# Mutating a minibinder against protein S100

The target was a mammalian S100 protein, from a family of small, helical calcium-binding proteins. Its site was a hydrophobic surface between helices, bordered by charged residues and a loop.

Target sequence: MSTNKFPEELKSIFEKYAAKEGDPDQLSKEELKLLIQTEFPSLLKGPSTLDDLFQELDRNGDGEVSFEEFQVLVKKISQ

Starting 91-residue minibinder: NNNKSKAERRKEARKEAFETLSQMQNMSPEEQVDQVEELVEKIIDDPEIRKNALEAIDEIREKAPQYSSRRVYTLLIFLLAFALILDEKAQ

Predicted starting complex, target first:
């Protein structure tokens, strides 16, 4: 089995939080907040850091973060 | 070195992060945490983002014995991606 299954494990965590509302391939801002507060409680200390993160991730401005857009960013880092 | 543009610095940070993540795939969870800690100290420029990321890494270190190796690695990937994005926005 290839050790390059990081997109699959990333998708599993992404879907855990995205599945709270309709489309399991999209994170709302509130779902992203919950993911970060649960998994990385120290990361979002201070004003507006979630807003900054969400703004960068929501590339098309539709109020949600697609897994595909996130995966492209993370895959460049992880490969 | 100190005269690099923001765009060059950001590109180098992403490249170094990629190389580190690739090299550490087969490391133990403890080694992976140490590698990401060193990377964050080196490539995250905003002092508040760096501090918060290091604290998040310490939290992962404390929970690492309870996690599978795959989960530790996955959480470190998420952390590094988010920290890089936040640092880039702060620049």
């Amino acid at each position: 089995m290839s050790t390059n299954k990081f997109p699959e494990e990333l998708k599993s965590i992404f879907e855990k939080y995205a599945a709270k509302e309709g489309d399991p391939d999209q994170l709302s801002k509130e779902e992203l907040k919950l993911l970060i507060q649960t998994e990385f409680p120290s990361l979002l200390k201070g004003p507006s850091t979630l807003d900054d993160l969400f703004q960068e991730l929501d590339r098309n401005g539709d109020g949600e973060v697609s897994f595909e857009e996130f995966q492209v960013l993370v895959k460049k880092i992880s490969q | 070195n100190n005269n690099k543009s923001k765009a060059e610095r950001r590109k180098e940070a992403r490249k170094e992060a990629f190389e580190t993540l690739s090299q550490m795939q087969n490391m133990s969870p403890e080694e992976q945490v140490d590698q990401v800690e060193e990377l964050v100290e080196k490539i995250i420029d905003d002092p508040e983002i760096r501090k918060n990321a290091l604290e998040a890494i310490d939290e992962i270190r404390e929970k690492a014995p309870q996690y599978s190796s795959r989960r530790v690695y996955t959480l470190l990937i998420f952390l590094l991606a988010f920290a890089l994005i936040l640092d880039e926005k702060a620049q």

Binder helix 4 lay across target F6, L10, F40, L43 and L53. Helix 3 followed the target's F40–K45 loop, and helix 1 met its C-terminus. Each candidate was made from the current lead, initially the starting design, and compared with it. All structures and outcomes here were computed, not measured.

## F18L, E55A and I77T

F18L, E55A and I77T left predicted affinity about level, and the lead stayed. Binder L18 lost a backbone hydrogen bond to target I77, A55 lost the salt bridge to target K45, and T77 kept only target F6. These contacts appeared dispensable or compensated.

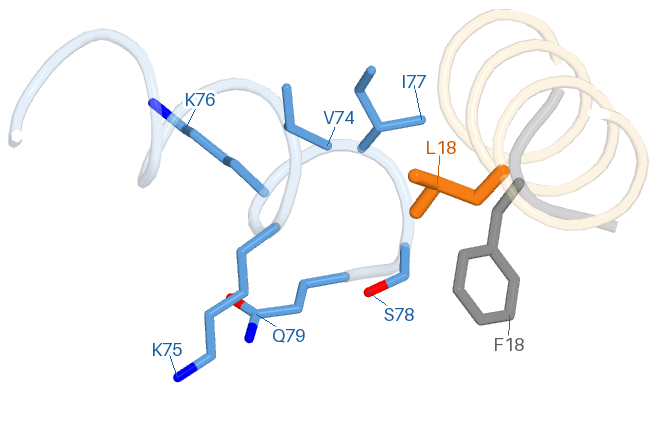
F18L beside target I77, S78 and Q79, with the old side chain gray, the new orange and target residues blue. These views use one predicted model apiece and draw its polar contacts as dashes; a bond that most other predictions lack is treated as absent in the text.

## L80R and L84I

L80R with L84I made no appreciable predicted difference and was not kept. Binder L80 had only grazed target I77, whereas R80 hydrogen-bonded to target S78. Binder I84 touched target I77 as leucine had.

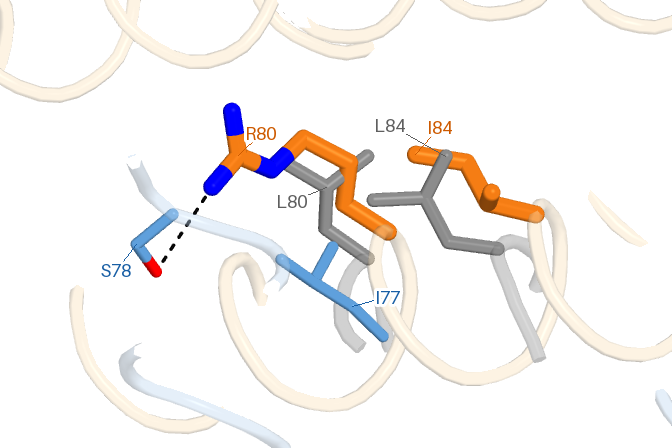
L80R and L84I with target I77 and S78.

## Q25Y, I77M and L79W

Q25Y, I77M and L79W brought a large predicted loss, with no reliable bound model. Binder Q25 had been peripheral, but I77 had fitted against target F6, L10 and V74, and L79 against target F40 and L43. Longer or bulkier replacements may have crowded these surfaces.

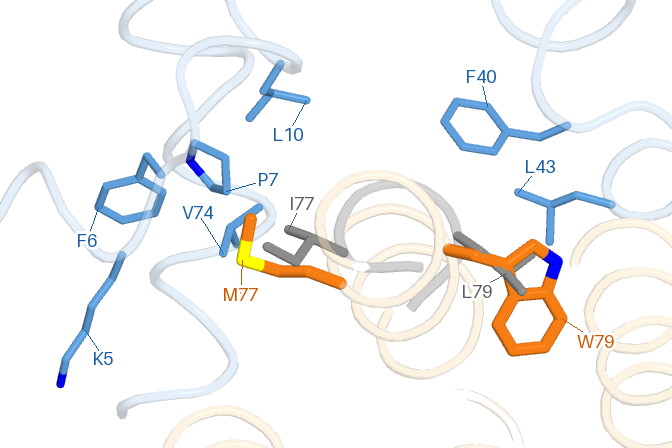
I77M and L79W near target F6, L10, F40, L43 and V74.

## Q25N, A53Y and F82Y

The candidate with Q25N, A53Y and F82Y underperformed severely in silico, leaving its placement uncertain. Binder F82 had occupied a pocket including target I36, F40, L43 and L53, where a hydroxyl could be costly to bury. Binder Y53 also added bulk where alanine had brushed target L43.

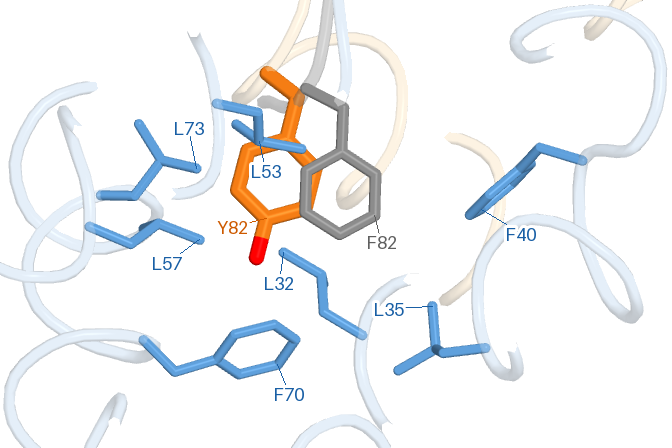
F82Y among target L35, F40, L53, F70 and L73.

## F18Q, N52D and T74V

With F18Q, N52D and T74V, predicted affinity hardly moved, and the lead was retained. Binder Q18 exchanged contact with target I77 for a hydrogen bond to the Q79 backbone. Binder D52 formed a salt bridge with target K45 but left L43, while binder V74 added target F6.

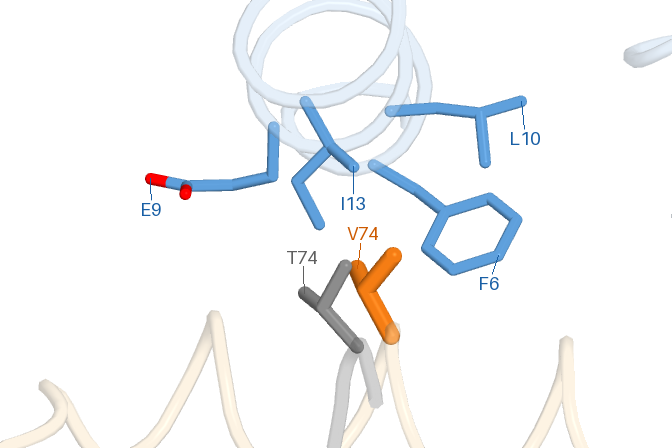
T74V with target F6, E9, L10 and I13.

## E59M and F82H

E59M and F82H were predicted to diminish binding sharply, and no dependable complex emerged. Methionine could not reproduce binder E59's side-chain hydrogen bond to target S42. Histidine, like tyrosine, brought polarity to the position facing the hydrophobic pocket, a plausible shared liability.

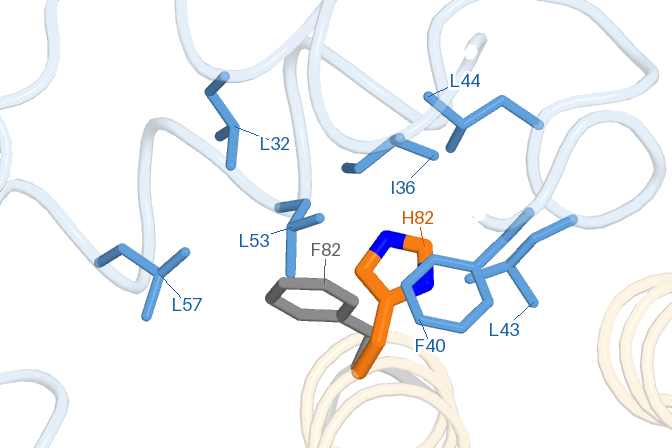
F82H overlaid on the earlier pose, near target I36, F40, L43 and L53.

## E55P, E59L and L84M

For E55P, E59L and L84M, predicted affinity was lower and the pose unresolved. Binder E55 had paired with target K45, E59 with target S42, and L84 had touched target I77. Since alanine at 55 had been tolerated, proline's disruption of helix 3 was a likelier cause than the missing charge.

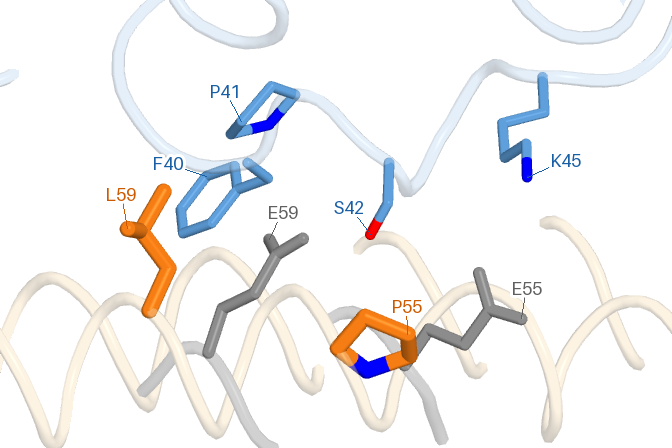
E55P and E59L beside target F40, P41, S42 and K45.

## N52R, L80N and I85S

A steep predicted loss followed N52R, L80N and I85S, without a trustworthy pose. Binder N52 had hydrogen-bonded to the backbone of target K45, whose charge might repel arginine. Binder L80 had made little contact, but serine at 85 removed hydrophobic bulk that had covered target L53 and L73.

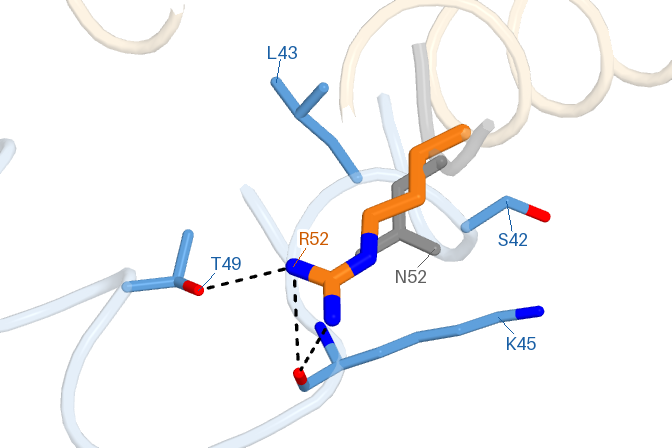
N52R near target S42, L43, K45 and T49.

## K63R and I77T

K63R with I77T outperformed in silico and became the current lead. Binder K63 had lacked a stable partner, whereas R63 reached target E39 through a salt bridge and a hydrogen bond to its backbone. Binder T77 kept target F6 and V74 but released L10. I77T had appeared in a neutral candidate, suggesting arginine contributed, though neither mutation was tested alone.

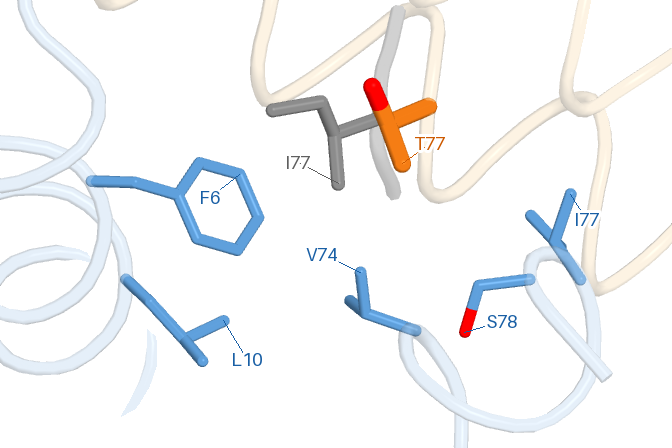
I77T with target F6, L10 and V74.

## F18R, E59H and T74V

F18R, E59H and T74V gave a predicted gain and were carried forward. Binder R18 kept target S78, and H59 kept target P41 while losing the hydrogen bonds to S42. Binder V74 traded target I13 for L10, and binder L75 picked up I13. Replacing threonine's hydroxyl with a methyl plausibly suited this nonpolar patch, but T74V had also featured in a neutral candidate, so credit remained uncertain.

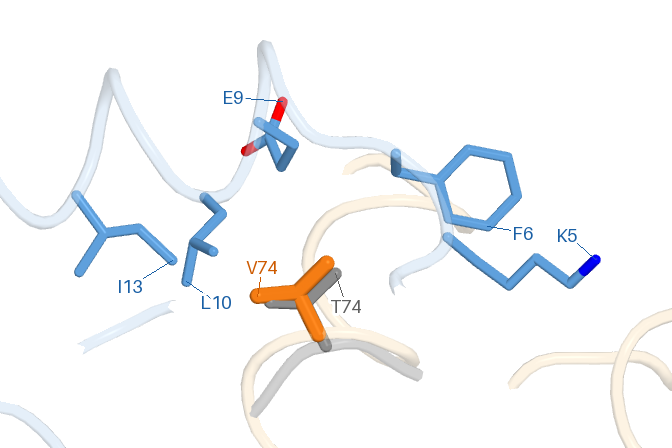
T74V against target F6, E9, L10 and I13.

## K11Q, A56M and L75I

K11Q, A56M and L75I were predicted to diminish binding greatly, with no credible docking. Binder K11 had no persistent contact. Binder A56 had sat against target F40 and S42, perhaps leaving no room for methionine. Isoleucine's branching could also have disturbed binder L75's fit against target I13, E39 and F40.

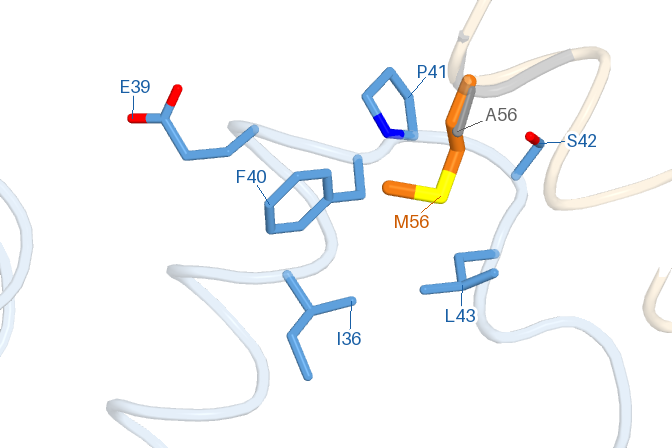
A56M superimposed on the earlier pose, near target F40, P41 and S42.

## R14Y, E55K and Y67F

R14Y, E55K and Y67F performed on a par with the current lead in silico and were dropped. Binder Y14 added target I77 to its K76 contact, K55 still touched target S42, and F67 lost a marginal contact with target E39. These edge positions seemed permissive.

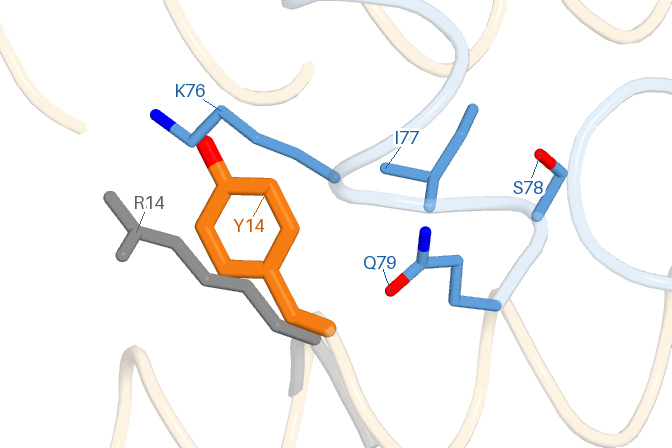
R14Y beside target K76, I77, S78 and Q79.

## R10L, F78I and F82L

Predicted affinity was higher with R10L, F78I and F82L, which made the new lead. Binder position 10 stayed off the interface. Binder I78 retained target L10, F40 and F70 but released L73 and V74, while binder L82 kept phenylalanine's partners, target I36, F40, L43, L53 and L73. Smaller aliphatic groups may have fitted more comfortably, though the contacts alone did not explain the gain.

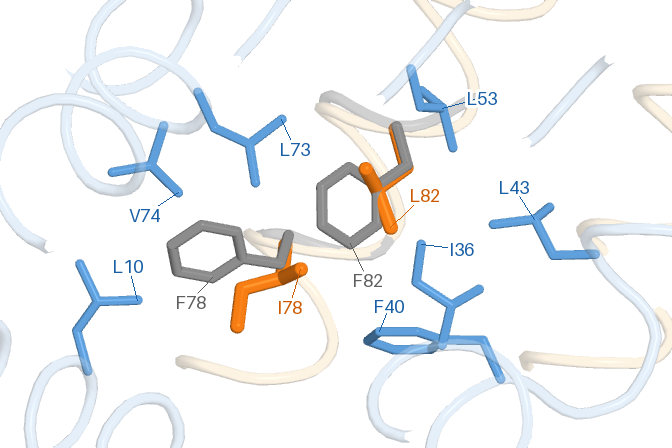
F78I and F82L among target L10, I36, F40, L43, L53 and L73.

## Y73R, L80S and L82P

Y73R, L80S and L82P produced a large predicted loss and no convincing pose. Binder Y73 had rested on target F6, and L80 had skimmed target I77. Proline at 82 probably both distorted helix 4 and underfilled the pocket.

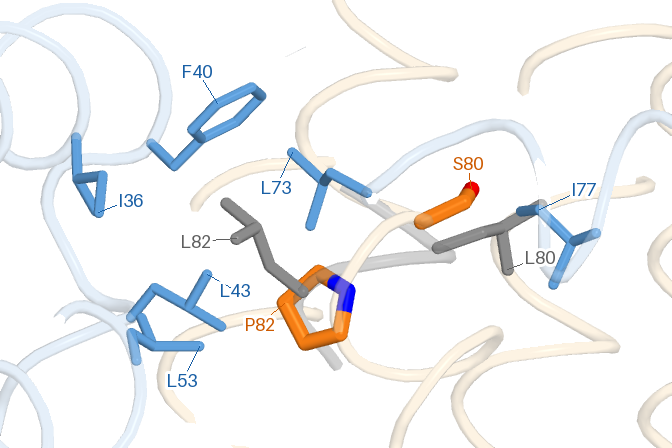
L80S and L82P overlaid on the earlier pose, near target F40, L43, L53 and I77.

## R71A and Y73L

R71A with Y73L underperformed in silico. Binder L73 still touched target F6, but A71 lost the salt bridge to target E39. Neither relief from nearby target K16's like charge nor new bonds to E39 from binder R63 and Y67 appeared to compensate.

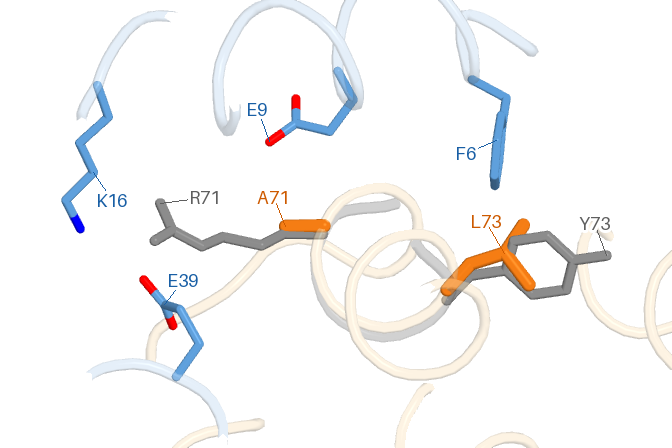
R71A and Y73L with target F6, E9, K16 and E39.

## Q25D, R71K and L79T

Q25D, R71K and L79T lowered predicted affinity. Binder D25, previously a marginal contact, gained a salt bridge with target K5, but T79 lost target L43. Binder K71 missed target E39 despite keeping its charge, suggesting that arginine's reach mattered, although accompanying mutations confounded both tests at 71.

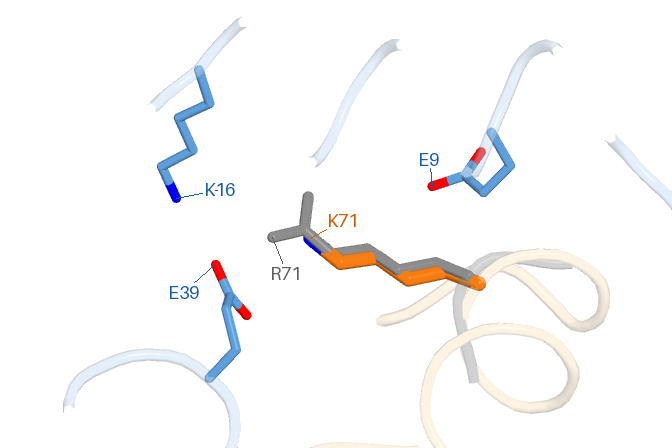
R71K with target E9, K16 and E39.

## The final design and the target's preferences

The best design combined R10L, F18R, E59H, K63R, T74V, I77T, F78I and F82L, and far outperformed the start in silico, with a confidently modelled interface.

Final sequence: NNNKSKAERLKEARKEARETLSQMQNMSPEEQVDQVEELVEKIIDDPEIRKNALEAIDHIRERAPQYSSRRVYVLLTILLALALILDEKAQ

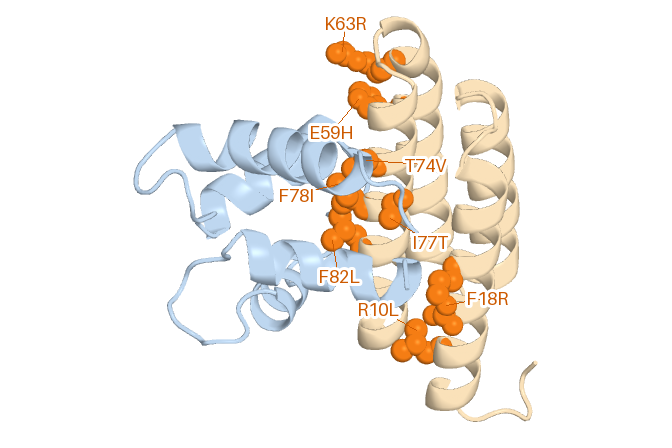
The whole final complex, with the target pale blue, the binder pale orange and mutated side chains as orange spheres.

The predictions favored a largely aliphatic face on binder helix 4. Binder V74, L75 and I78 covered the patch around target L10, I13 and F40, with compact T77 beside target F6. Binder L79, L82, I85 and L86 extended that face across target F40, L43 and L53. On binder helix 3, small A56 and hydrophobic I60 met target F40, and H59 met P41.

At the rim, the models favored arginine at binder 71 for target E39, and possibly at 63, although that salt bridge did not persist in the final model. Binder E55 and K89 paired with target K45 and E56, respectively, though the former pairing seemed optional.

Because mutations came in groups, the cautions remained inferences. The predictions argued against polar rings at binder 82, prolines within the contacting helices, bulkier side chains at 56, 77 or 79, and small polar residues at 79 or 85.